Variants of a minibinder against a MaoC-like domain-containing protein

The target is a MaoC-like domain-containing protein from Actinomycetes.

Target sequence: MTAHVGTTIPEWRVEVDPQAMKPFALLLRDPNPIHLDPEVVRELGLGDRVINQGPLNAGYVWEAVRRWLGDEALVTTLDLRFTSNAFAGESLTVGGQVDEVDESSGELRCSVWLRRDDGSDVLSGRASVAGGGL

Starting binder sequence: SILREVMELIMGKGDPRIDKILELVEEIKKDMSRDKIIKLNKMIRKVAEDPSSGESENTKLILYLLFAFIILLLQ

This is the structural model for those sequences.
């Protein structure tokens, strides 16, 4: 695969799985109950379903890159803005596009996003990618 | 360790691949290199894609996200 400026990252549709939130609450040492208890989310006026952890949302971006370029591709930097909550059971689309290619190393600088069906972002930002099929 | 506990929740207590993954993570902490990070990715993918384990699609996704998070933590 040859990537160039304008190449799009193949879109990947993911469903937010509340069963992932318990292991990651342990891993992140984040006891915030909005990730675990829907009644707390409702009491806070944030909705009726548990809210995905930000690092899990970022993980979808990393996985989209791996799906795109294979196991040898590495995300070397991520600079993300989290703009809204992702709720359990919500279907989201990971995507992006190549903005720049470093011709000496082949490193890609990409815009990336995690979007709802209505087009709004859960996150957006930039990722640098090295290796793989560059 | 917390990482061991998380992997046991995901992969099952006593899975011998947990020790191999933990050993490689410790090697990466001591001397981070691209080759070791790629090796870790391939090890986790083999676990996720092992048909003999009977892993669900949800479990596979959780393992993929675990790898991403481990690498982000080590940077």
């Amino acid at each position: 695969m040859t990537a160039h400026v304008g190449t799009t990252i193949p879109e990947w549709r993911v469903e937010v799985d509340p069963q992932a939130m318990k292991p990651f609450a342990l891993l992140l040492r984040d006891p915030n109950p909005i990730h675990l208890d829907p009644e707390v989310v409702r009491e806070l006026g944030l909705g009726d379903r548990v809210i995905n952890q930000g690092p899990l949302n970022a993980g979808y971006v990393w996985e989209a890159v791996r799906r795109w370029l294979g196991d040898e591709a590495l995300v070397t930097t991520l600079d993300l803005r989290f703009t809204s909550n992702a709720f359990a059971g919500e279907s989201l689309t990971v995507g992006g596009q190549v903005d720049e290619v470093d011709e000496s190393s082949g490193e890609l600088r990409c815009s990336v996003w995690l979007r709802r069906d209505d087009g709004s972002d859960v996150l957006s930002g930039r990722a640098s990618v090295a290796g793989g099929g560059l | 360790s917390i990482l061991r506990e998380v992997m046991e929740l995901i992969m099952g207590k006593g899975d011998p691949r947990i020790d191999k993954i933990l050993e490689l993570v410790e090697e990466i902490k001591k001397d981070m290199s691209r080759d070791k990070i790629i090796k870790l990715n391939k090890m986790i993918r083999k676990v996720a894609e092992d048909p003999s384990s009977g892993e669900s699609e949800n479990t596979k996704l959780i393992l993929y996200l675990l790898f991403a998070f481990i690498i982000l933590l080590l940077q």

Nothing here was measured: the structures and binding effects alike are computational predictions.

1. Would Tyr64Ala hurt the binder's grip on the target? No, predicted binding holds about steady. On the binder's fourth helix, alanine rests against the target's Glu63 as tyrosine does, suggesting that the ring adds little. The starting sequence remains the best design so far.

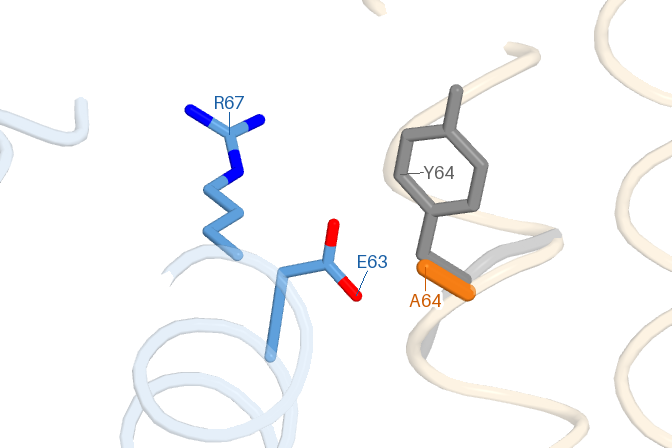
Tyr64Ala with target Glu63 and Arg67; the old side chain is gray, the new one orange and the target's residues blue. The close-ups each come from a single predicted structure, whose polar contacts are dashed; a bond that most other predictions lack is treated as absent in the text.

2. If we swap in Met7Leu and Leu63Tyr, does the binder hold on any differently? Not really; the prediction is much the same. Neither position, on the first and fourth helices respectively, makes lasting contact with the target before or after. Neither edit is kept.

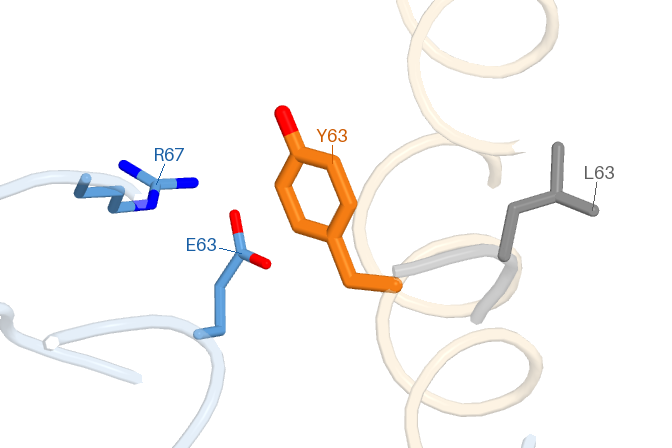
Leu63Tyr with target Glu63 and Arg67.

3. What is the call on Ile37Phe with Leu61Ile: keep, cut or indifferent? Indifferent; predicted binding is flat. Position 37, on the third helix, loses touch with target Leu74, while position 61, on the fourth, still meets target Trp12. New packing elsewhere may offset the loss. Both edits are left behind.

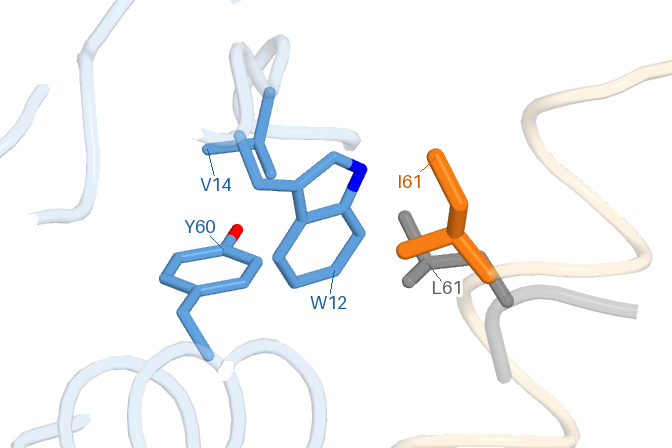
Leu61Ile with target Trp12, Val14 and Tyr60.

4. Would Phe69Val be a step backward? No, it is a large step forward in predicted binding. This fourth-helix position gives up target Pro55 but stays against the hydrophobic patch of Phe24, Leu27 and Leu28. Binder Leu9, Leu66 and Leu73 now reach target Pro23, Phe24 and Leu27 respectively, so the smaller side chain probably lets its neighbours settle closer. This becomes the best design so far.

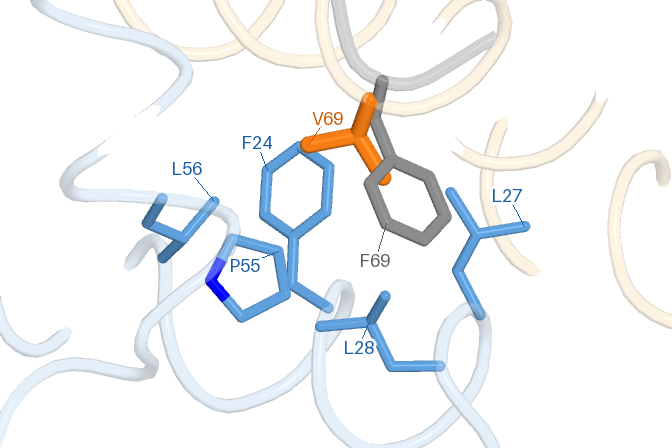
Phe69Val with target Phe24, Leu27, Leu28, Pro55 and Leu56.

5. How do Ile2Gln and Arg45His alter the way the binder recognises the target? Predicted recognition worsens. Glutamine, on the first helix, adds a hydrogen bond to target Arg29, which isoleucine only touches. On the third helix, histidine replaces a like-charge encounter with target Arg66 with a hydrogen bond, but forfeits arginine's salt bridges to target Glu63 and Asp71. That loss may outweigh the gains, though neither edit is tested alone. Both are dropped.

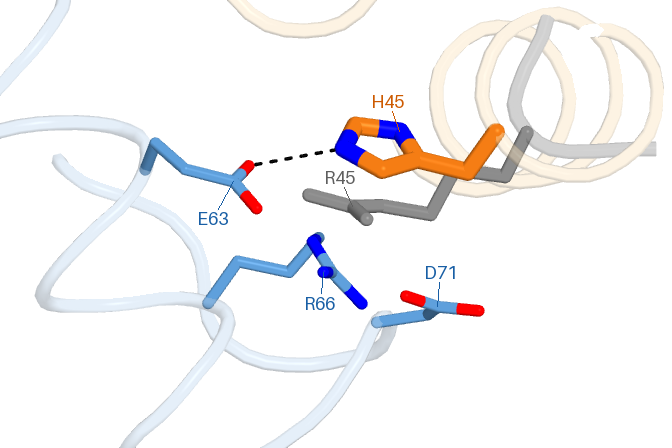
Arg45His with target Glu63, Arg66 and Asp71.

6. True or false: Ile62Arg with Leu72Met would boost affinity? True, predicted affinity goes up. Arginine keeps isoleucine's contact with target Ala20, adding a salt bridge to target Asp17 and a hydrogen bond to Gln19. Further along the fourth helix, methionine lies against target Ala58 and Trp62, where leucine only grazes the surface. Charge pairing, a snugger fit or both could be responsible. Both edits join the best design so far.

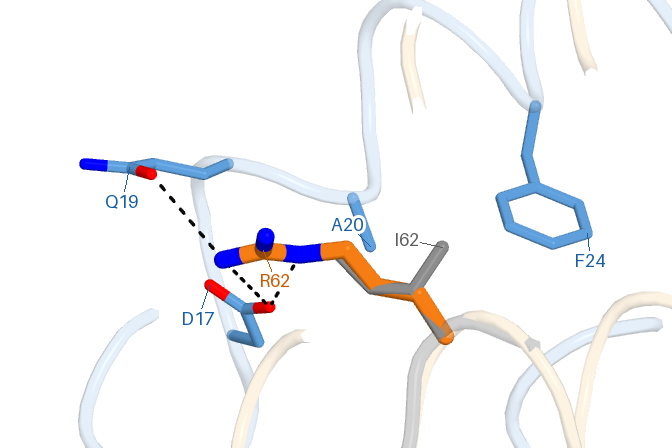
Ile62Arg with target Asp17, Gln19, Ala20 and Phe24.

7. Would Leu9Met hurt the binder's grip? No, binding is expected to hold steady. Leucine on the first helix touches target Pro23, and methionine extends that contact to Lys22 and Leu26. The wider reach brings no evident benefit, and the edit is not kept.

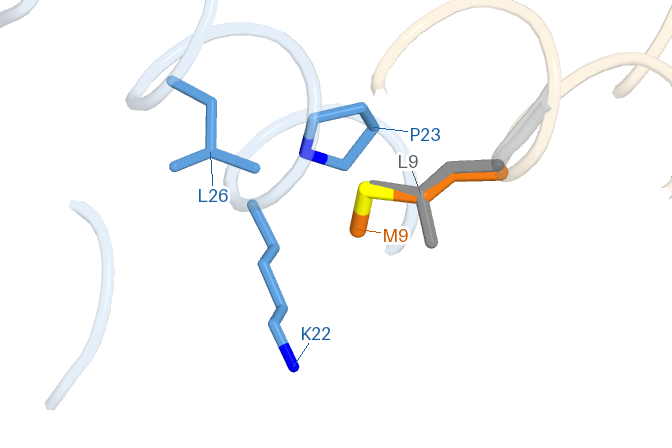
Leu9Met with target Lys22, Pro23 and Leu26.

8. If we swap in Val69Phe, does the binder hold on any differently? Yes, its predicted hold is far weaker. The ring regains target Pro55, but binder Ile10 comes away from target Phe24, and binder Leu73 from target Leu27 and Leu28. This single edit supports the idea that bulk here props the surfaces apart. Valine stays.

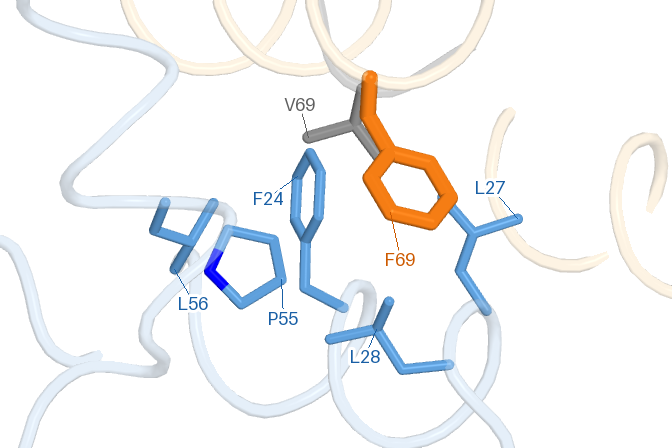
Val69Phe with target Phe24, Leu27, Leu28, Pro55 and Leu56.

9. Keep, cut or indifferent on Arg34Phe with Val69Lys? Cut; predicted binding is far worse. Beforehand, Arg34 on the binder's third helix hydrogen-bonds to the backbone of target Glu72 and leans on Leu74, while binder Val69 occupies the hydrophobic patch. The edited binder cannot be placed reliably, so its contacts are unknown. Burying lysine's charge would plausibly be costly, but losing the arginine may matter too.

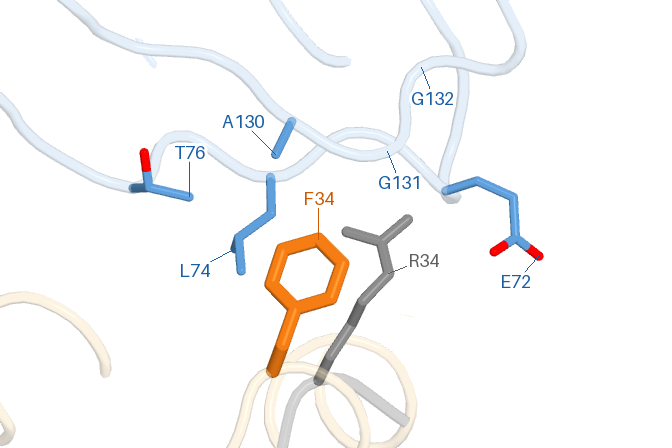
Arg34Phe with target Glu72, Leu74, Thr76, Ala130, Gly131 and Gly132.

10. Would Glu55Phe with Tyr64Ala be a step backward? No, it is predicted to be a step forward. Binder position 55, in a loop, has no stable target contact with either side chain, and position 64 still touches target Glu63. Binder Arg45 even loses its salt bridges to target Glu63 and Asp71, so the contacts do not explain the gain. Tyr64Ala alone is neutral in design 1, but on a different background. Both edits enter the best design so far.

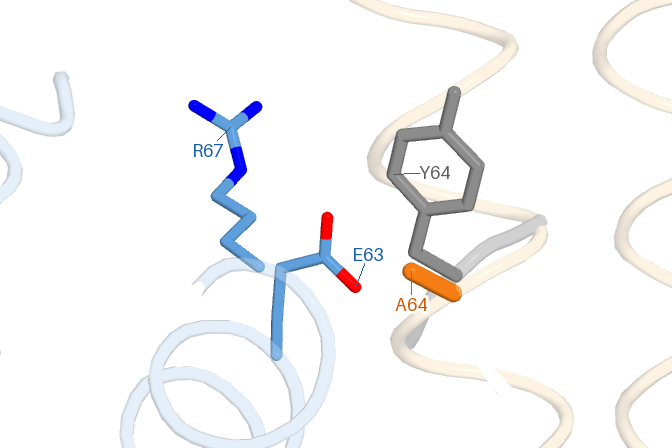
Tyr64Ala with target Glu63 and Arg67.

11. How do Lys42Arg and Asn58Arg alter recognition of the target? Computed recognition is essentially unchanged. On the third helix, position 42 keeps its salt bridge to target Glu72. On the fourth, position 58 goes from brushing target Asp17 to forming salt bridges with it and Glu15. Such pairs may barely repay the cost of shedding water. Neither edit is kept.

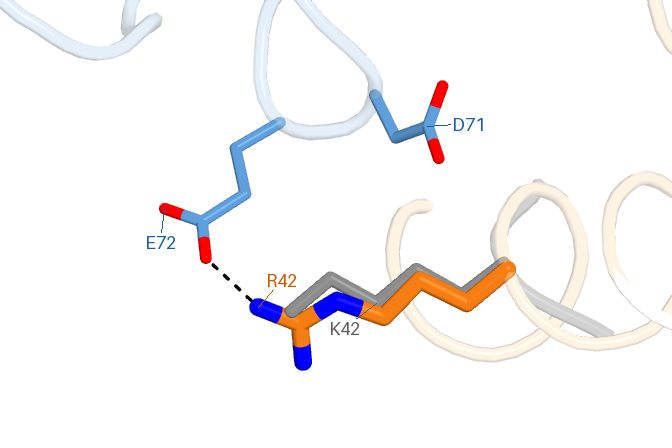
Lys42Arg with target Asp71 and Glu72.

12. True or false: Val6Trp with Ala68Tyr would boost affinity? False; predicted affinity goes down. On the first helix, tryptophan hydrogen-bonds to the backbone of target Pro23 and trades target Leu26 for Phe24. On the fourth, tyrosine adds target Gly59 to alanine's contact with Trp62. However, binder Ile10 loses target Pro23 and Phe24, suggesting that one or both rings crowd the interface. Both are discarded.

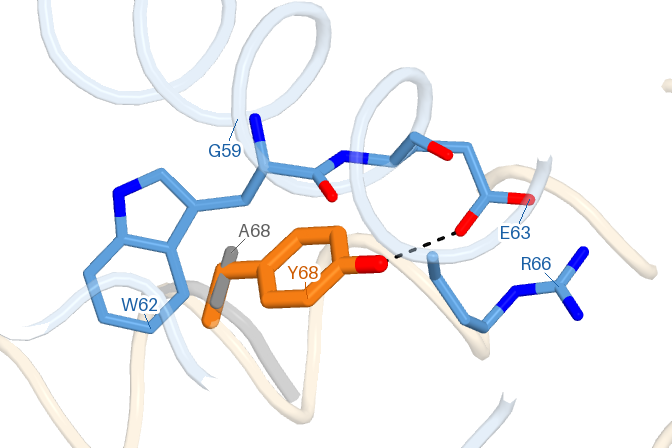
Ala68Tyr with target Gly59, Trp62, Glu63 and Arg66.

13. Would Leu9Met with Leu73Val hurt the binder's grip? No, modelled binding stays about level. Methionine again spans target Lys22, Pro23 and Leu26, while the shorter valine on the fourth helix leaves target Leu27 and only skims Leu28. Trimming this position seems tolerated, but neither edit is carried forward.

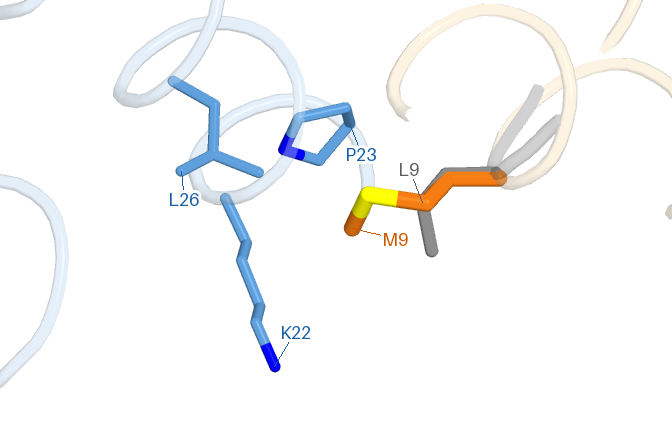
Leu9Met with target Lys22, Pro23 and Leu26.

14. If we swap in Ile10Tyr and Phe67Asp, does the binder hold on any differently? Not really, according to the prediction. On the first helix, tyrosine keeps target Phe24 but loses Pro23. On the fourth, aspartate exchanges phenylalanine's packing against target Trp62 for a salt bridge with Arg66. Gains and losses may cancel, and the best design so far stands.

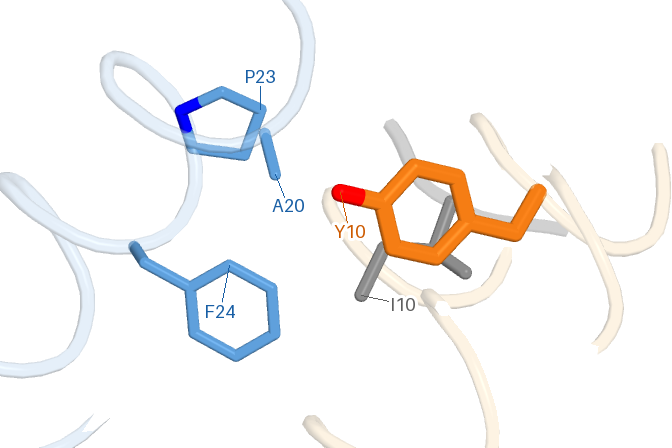
Ile10Tyr with target Ala20, Pro23 and Phe24.

15. What is the call on Leu22Ile with Val69Phe: keep, cut or indifferent? Cut; predicted binding falls sharply. Position 22, on the binder's second helix, has no lasting target contact either way. Phenylalanine reaches target Pro55 and Leu56 but leaves Leu28, and binder Leu61, Ala64 and Met72 each lose packing. Given design 8, the ring is the likely cause.

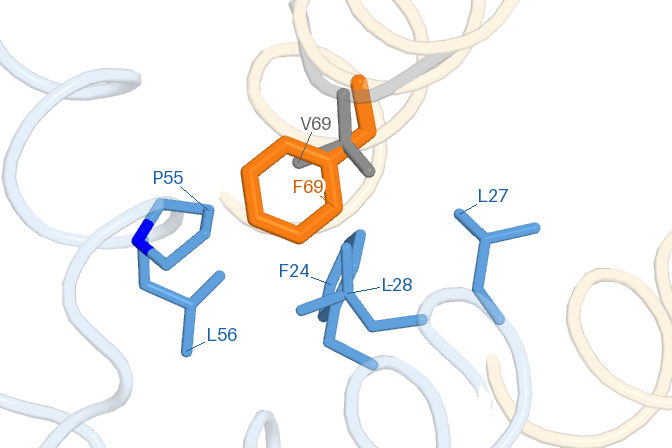
Val69Phe with target Phe24, Leu27, Leu28, Pro55 and Leu56.

16. Would Ile2Val with Arg62Gln be a step backward? No, in predicted binding it is more like standing still. Valine preserves the contact with target Leu26. Glutamine stays against target Ala20 and meets Asp17 with a hydrogen bond in place of the salt bridge, so an uncharged polar partner may suffice. Neither edit is adopted.

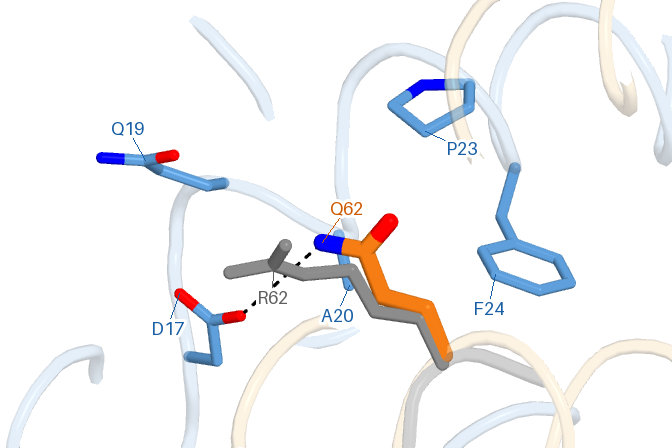
Arg62Gln with target Asp17, Gln19, Ala20, Pro23 and Phe24.

17. How does Lys42His alter recognition of the target? Predicted recognition stays about the same. Histidine still rests against target Asp71 and Glu72 but lacks lysine's salt bridge to Glu72, which suggests that this bridge contributes little. Lysine stays.

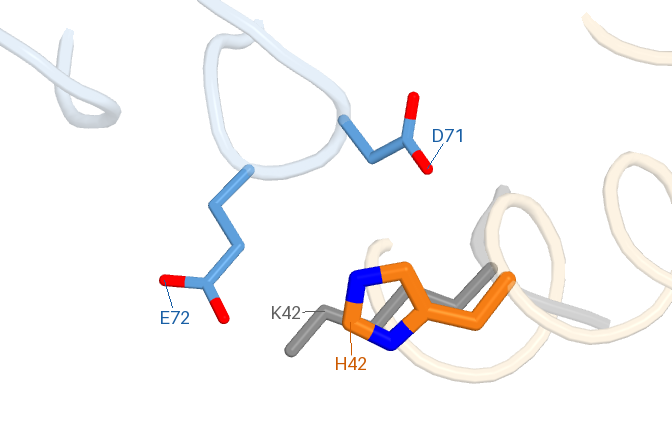
Lys42His with target Asp71 and Glu72.

The best overall is design 10, which carries Glu55Phe, Ile62Arg, Tyr64Ala, Phe69Val and Leu72Met. It is predicted to bind far better than the starting sequence, with a confidently modelled interface.

Its sequence: SILREVMELIMGKGDPRIDKILELVEEIKKDMSRDKIIKLNKMIRKVAEDPSSGFSENTKLRLALLFAVIIMLLQ

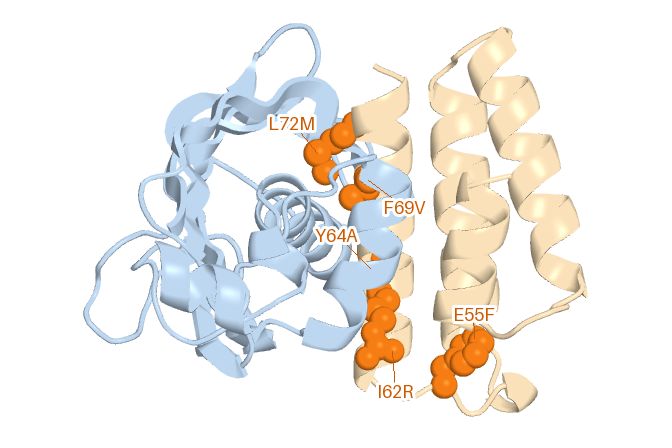
The whole final complex, with the target pale blue, the binder pale orange and side chains that differ from the start as orange spheres.

The predictions favor a largely hydrophobic interface carried by the binder's fourth helix. The clearest preference is for a compact, nonpolar side chain at position 69, facing target Phe24, Leu27 and Leu28. Nearby, binder Leu65 meets target Phe24, Leu56, Gly59 and Tyr60, and binder Phe67, Ala68 and Ile71 gather around target Trp62. On the first helix, binder Val6, Leu9 and Ile10 cover target Pro23, while the third helix lies along target Asp71, Glu72 and Leu74.

They also favor a long polar side chain at binder position 62, reaching target Asp17, together with methionine at 72, and phenylalanine at 55 together with alanine at 64. Credit within each pair is unresolved. Adding salt bridges at binder position 58 or removing the bridge at 42 makes little predicted difference.

Above all, the predictions argue against phenylalanine at 69. They also disfavor lysine there with phenylalanine at 34, large rings at 6 and 68 together, and glutamine at 2 with histidine at 45. This target appears to reward side chains that fit closely without pushing their neighbours off its surface.